# A nanobody interface on a bacterial response regulator

The target, a response regulator from Pseudomonadota or possibly one domain of it, has the sequence: MALAHAIAEHLPYLRRYARAVCGTQASGDAYVRACLEAIVADSSVLPADLSPRVGLYRLFHAMWGATDIEQRPIGETSGETMVERRLEQLTPARRQALLLTAMEGFNVSETARILDVDESTVMTMVRQAVDEISQQPRTRVLIIEDEPIISLDLQSIVREMGHTVAAIATTRDEAVAAARRTEPGLVLADIKLADGSSGIDAVRQILSELDVPIIFVTAYPERLLTGERPEPTFLVTKPFAPETVRVAVSQALLFS

The starting binder, a 122-residue nanobody, has the sequence: QVQLVESGGGSVQPGESLRLSCQASGRSVRFPSAAWYRQAPGKQRELVARIGIDGGITYGDSAWGRFTISRDNTRNTVYLQMTSLNVEDTAVYYCNGYFLNPRRGGRLVDYWGRGTQVTVSS

## The site

The site is a largely helical surface, with nonpolar residues such as Leu59, Met63 and Ala66 bordered by charged ones such as Glu37, Arg58 and Glu70. Initially, the binder's CDR1 pairs Arg30 with target Glu37, CDR2 sets Ile53 and Asp54 against target Tyr31, and CDR3 rests Leu100 and Leu108 on target Met63.

All swaps are in the binder, which is numbered sequentially rather than by an antibody scheme. Every structure and outcome here is computed, and none has been confirmed by experiment.

## The three loops and their polar partners

The first design carries Gly105→Asp, and predicted binding is essentially unchanged. The CDR3 glycine only grazes target Val45 and Arg58, whereas the aspartate forms a salt bridge with Arg58. The pose moves, bringing binder Ile53 against target Ala30. An exposed ion pair may gain little more than it costs to strip its water away. The starting sequence remains the running best.

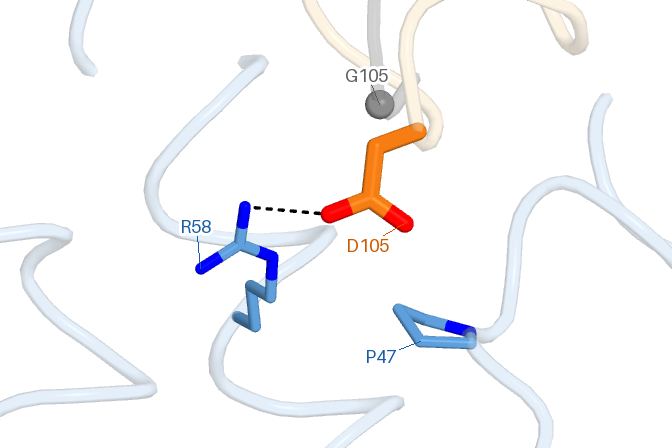
Gly105→Asp near target Pro47 and Arg58, with the old side chain in gray, the new one in orange and target residues in blue. Here and below, any dashes link polar atoms that lie close in one sampled model; some don't hold up in repeat predictions, and the text doesn't count them.

With Pro32→Val/Gly56→Arg, predicted binding improves. In CDR1, the proline has no lasting partner, but valine lies against target Met63. In CDR2, the glycine merely brushes target Arg86, while arginine reaches target Glu88 and forms a salt bridge. As the binder resettles, its Ile53 gains target Ala34, although its Arg30 loses packing with Glu37 and its Leu108 leaves Met63. Either the nonpolar contact or the charge pair could be responsible, and both swaps enter the running best.

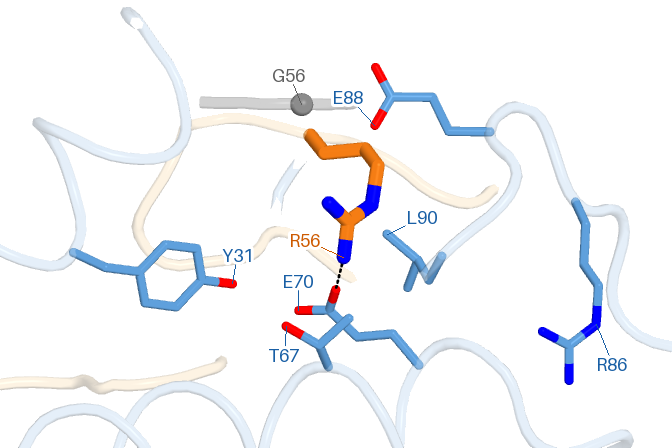
Gly56→Arg, shown with target Arg86, Glu88 and Leu90.

Tyr98→Arg, in CDR3, improves predicted binding. The tyrosine leans on target Ile69, whereas arginine lies along target Ala66 and hydrogen-bonds to its backbone. The pose adjusts, giving binder Ser33 packing and a hydrogen bond at Ala66 too, and binder Asp54 a hydrogen bond to target Tyr31. A long, flexible donor plausibly suits the exposed carbonyl groups near the end of this helix. Arg98 is carried forward.

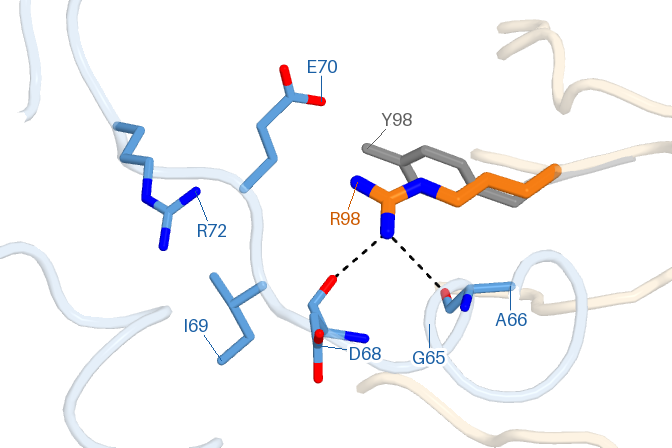
Tyr98→Arg beside target Ala66, Ile69 and Glu70.

## CDR3 and the helix from Arg58 to Ala66

The Arg103→Gly/Leu108→Phe design shows greatly reduced predicted binding. Beforehand, binder Arg103 has no consistent partner and Leu108 rests on target Ala66. Afterwards the binder cannot be placed with any certainty, so no new contacts are available to explain the loss. The running best stands.

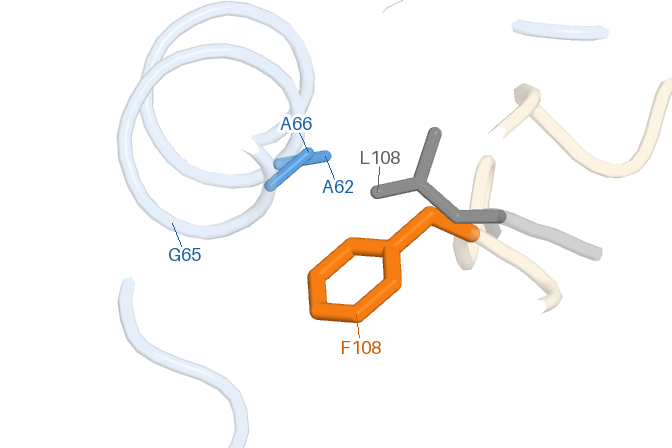
Leu108→Phe, drawn with target Ala62, Gly65 and Ala66.

For Arg103→Gly/Gly106→Leu/Leu108→Phe, predicted binding is improved over the running best. Position 103 has no regular partner before or after. Where Gly106 only skims the surface, leucine settles among target Val45, Arg58, Leu59 and Ala62, and Phe108 spreads from target Ala66 across Ala62 and Met63. In the altered pose, binder Val32 trades Met63 for target Thr67, the backbones of Val32 and binder Ile53 both hydrogen-bond to Thr67, and binder Ser33 releases Ala66.

Only Leu106 separates this design from the preceding one, so it makes the difference in this background, probably by anchoring the loop in a hydrophobic patch. What the other two swaps contribute is unresolved, and all three are kept.

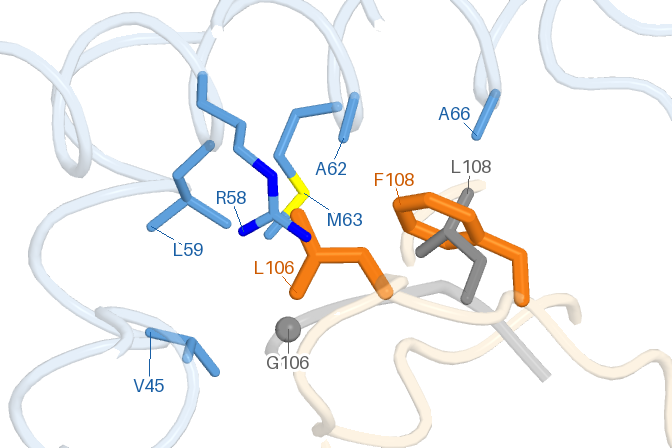
Gly106→Leu/Leu108→Phe with target Val45, Arg58, Leu59, Ala62, Met63 and Ala66.

Predicted binding is reduced by Ser28→Asp/Phe108→Tyr. The CDR1 serine has a marginal contact with target Ala41, which aspartate does not maintain. Tyrosine keeps target Ala66 but gives up Ala62 and Met63, and the displaced binder loses the hydrogen bond from its Ile53 backbone to target Thr67. A hydroxyl may be unwelcome on this nonpolar face, though the aspartate could share the blame. Neither swap is retained.

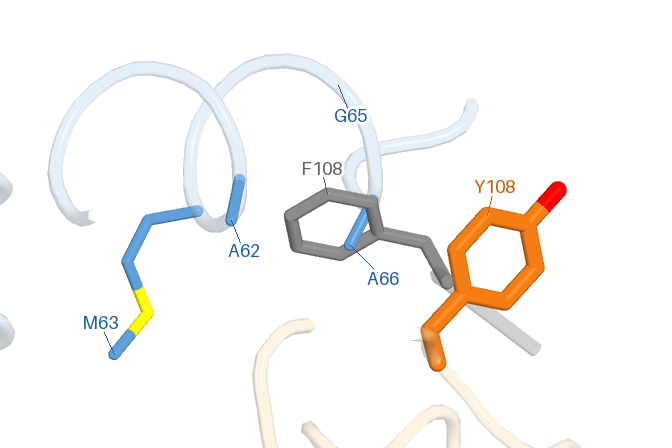
Phe108→Tyr near target Ala62, Met63 and Ala66.

Arg98→Gly reduces predicted binding sharply. The arginine lies against target Ala66 and Ile69 and bonds to the Ala66 backbone, while glycine keeps only a faint contact with Ile69. The binder also moves, breaking its Arg30 salt bridge with target Glu37 and separating its Val32 from target Thr67. These wider losses suggest that Arg98 helps to position CDR1 as well, and it stays in the running best.

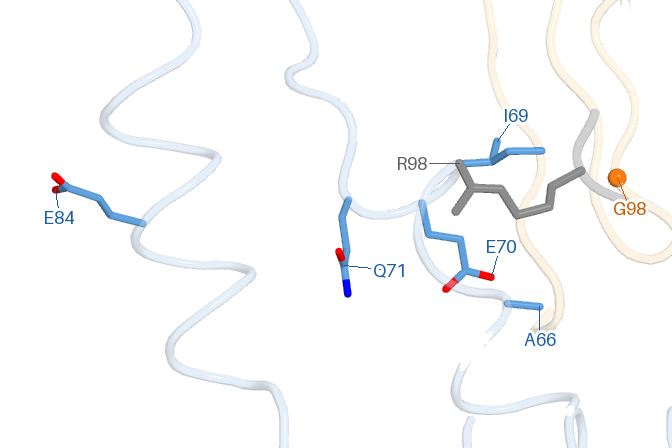
Arg98→Gly, shown with target Ala66, Ile69 and Glu70.

## Around target Ala66, Thr67 and the adjoining loop

The design with Ser33→Arg/Ile57→Thr has improved predicted binding. The CDR1 serine is only just within reach of target Thr67, and arginine extends that glancing contact to Ile69 and Glu70. Position 57, in CDR2, has no stable partner as either residue. With a change of pose, binder Arg30 gains target Ala34 and binder Arg98 leaves Ile69. The contacts do not clearly explain the gain, though a positive charge near Glu70 might help. The pair becomes part of the running best.

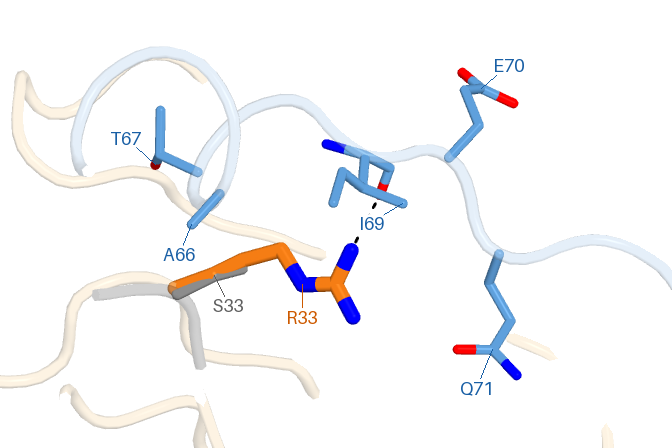
Ser33→Arg beside target Thr67, Ile69 and Glu70.

When Phe108→Lys is made, predicted binding is reduced. Of the ring's partners, target Ala62, Met63 and Ala66, lysine holds only Ala66. Binder Leu100 picks up Ala62 in the new pose, but binder Arg30 loses packing with target Glu37, and the backbone bonds from binder Val32 and Ile53 to target Thr67 disappear. A slender, charged chain seems a poor cover for this nonpolar surface, and Phe108 remains.

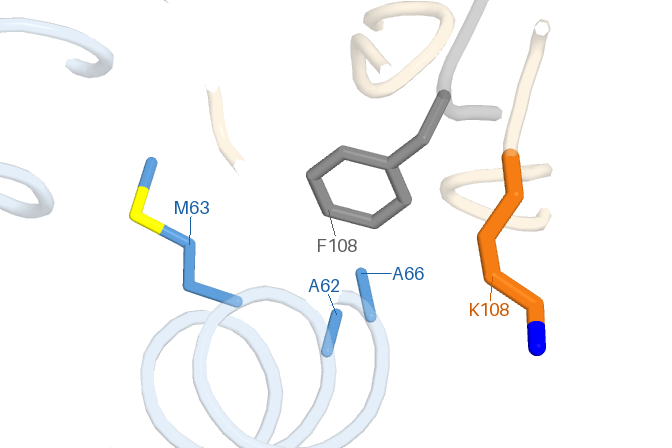
Phe108→Lys with target Ala62, Met63 and Ala66.

A large reduction in predicted binding follows Val32→Leu/Leu106→Trp. Valine sits against target Ala66 and Thr67, bonding to the latter through its backbone, whereas leucine contacts Met63 instead. Tryptophan retains target Arg58, Leu59 and Ala62 but loses Val45. The binder is repositioned, parting its Arg30 from target Ala34 and breaking its Ile53 bond to Thr67. Both swaps add bulk, and either could disturb a close fit. Both are discarded.

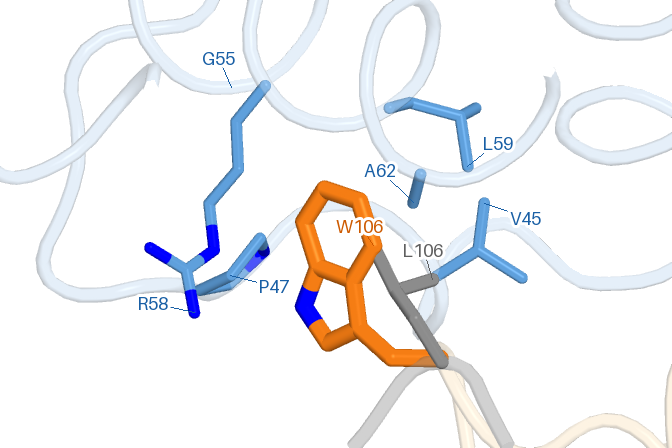
Leu106→Trp among target Val45, Arg58, Leu59 and Ala62.

Thr58→Tyr, in CDR2, leaves predicted binding about where it was. The threonine makes no persistent contact, while tyrosine reaches target Glu70 and Gln71. Resting a ring on this polar loop presumably buries little useful surface, and the running best keeps its threonine.

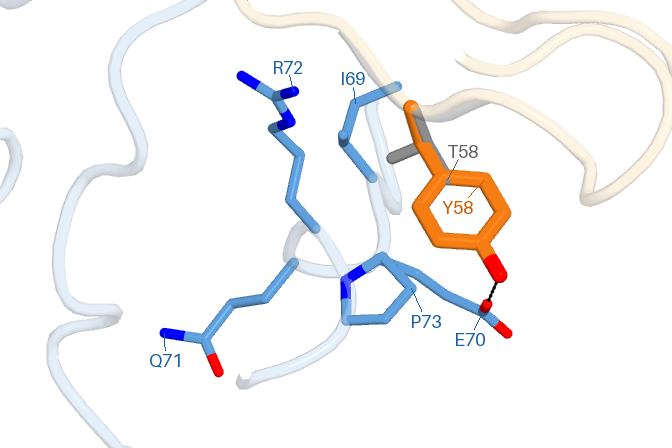
Thr58→Tyr near target Glu70 and Gln71, with the old binder overlaid on the new pose.

## Position 108 and the CDR2 contacts

Under Arg56→Glu/Phe108→Pro, predicted binding is reduced. By this stage binder Arg56 no longer pairs with target Glu88 and only brushes Cys22, Ser27 and Leu90, and glutamate finds no regular partner. Proline retains target Ala66 but not Ala62 or Met63.

The interface rearranges: binder Arg98 bonds to the target Ile69 backbone, Leu100 reaches target Ala62, and Pro102 moves from target Asp42 to Val45. Meanwhile, binder Arg30 leaves target Ala34 and the Ile53 bond to target Thr67 breaks. Losing the ring is a plausible cause, but the charge reversal is not tested separately. Neither swap is adopted.

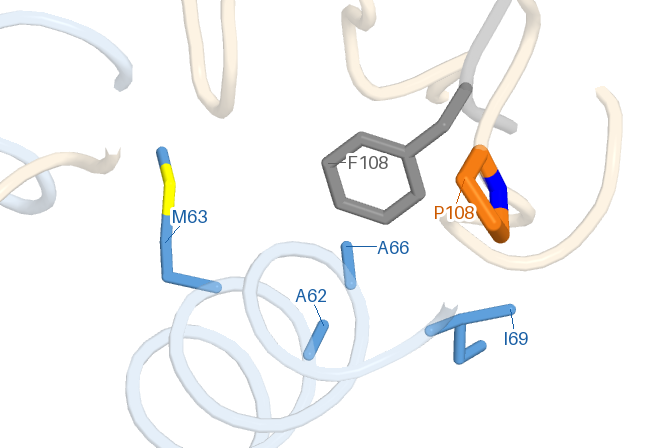
Phe108→Pro, drawn with target Ala62, Met63, Ala66 and Ile69.

Phe108→Tyr, this time alone, greatly reduces predicted binding. The tyrosine keeps target Ala62 and Ala66 and even hydrogen-bonds to the Ala62 backbone, but it loses Met63. Binder Arg30 also loses packing with target Glu37, and the Ile53 bond to target Thr67 is again absent. The added hydroxyl is the only chemical difference, and its bond apparently cannot repay the disturbed fit. The running best is unaltered.

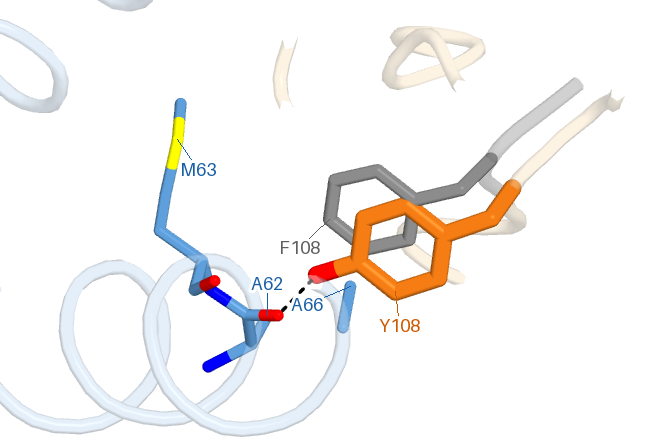
Phe108→Tyr beside target Ala62, Met63 and Ala66.

With Asp54→Asn/Phe108→Trp, predicted binding is much reduced. Like aspartate, asparagine hydrogen-bonds to target Ser27 and lies against Ser27 and Tyr31. Like phenylalanine, tryptophan covers target Ala62, Met63 and Ala66. The contacts therefore do not explain the result, which could stem from the lost charge or the larger ring. Neither swap is kept.

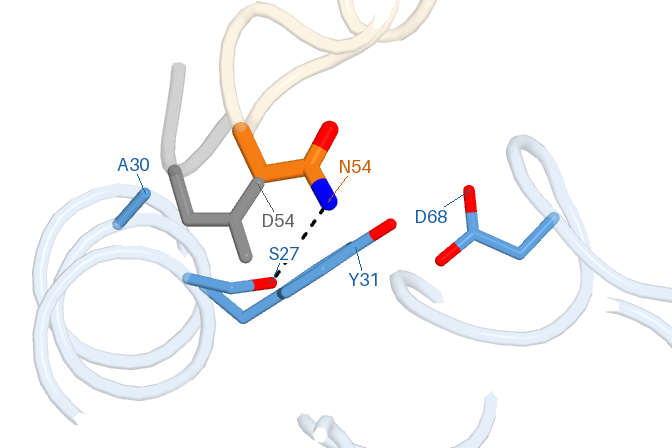
Asp54→Asn with target Ser27, Ala30 and Tyr31.

## The assembled interface

The best design overall is the one completed by Ser33→Arg/Ile57→Thr, and it also carries Val32, Arg56, Arg98, Gly103, Leu106 and Phe108. Its predicted binding is greatly improved over the start, although the modelled interface is only moderately confident.

Its sequence is: QVQLVESGGGSVQPGESLRLSCQASGRSVRFVRAAWYRQAPGKQRELVARIGIDGRTTYGDSAWGRFTISRDNTRNTVYLQMTSLNVEDTAVYYCNGRFLNPGRGLRFVDYWGRGTQVTVSS

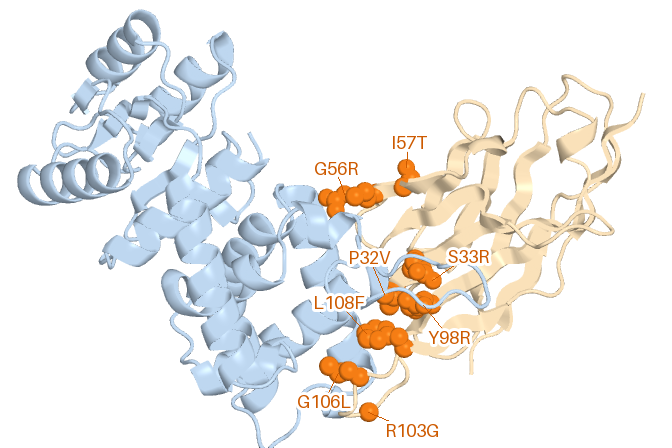
The whole final complex, with the target in pale blue, the binder in pale orange and side chains that differ from the start as orange spheres.

## What this target wants from a binder

The predictions favor a hydrophobic CDR3 face, with leucine at 106 against target Val45, Arg58, Leu59 and Ala62, phenylalanine at 108 across Ala62, Met63 and Ala66, and Leu100 on Met63. They also favor arginine at 98, bonded to the target Ala66 backbone, over tyrosine or glycine.

In the other loops, the best model places compact, branched Val32 and Ile53 against target Thr67, each with a backbone hydrogen bond. The Ile53 bond is lost in several designs with reduced predicted binding. Polar contacts surround this core: binder Arg30 with target Glu37, Asp54 with target Ser27, the Gly103 backbone with target Asp42, and Arg104 with target Asp49 and Arg58. None of these is tested in isolation.

The predictions argue against tyrosine or lysine at 108 and against removing the side chain at 98. Proline or tryptophan at 108, and extra bulk at 32 or 106, are also suspect, although they appear only in paired swaps. Adding a peripheral salt bridge at 105 or an aromatic ring at 58 brings no clear predicted benefit.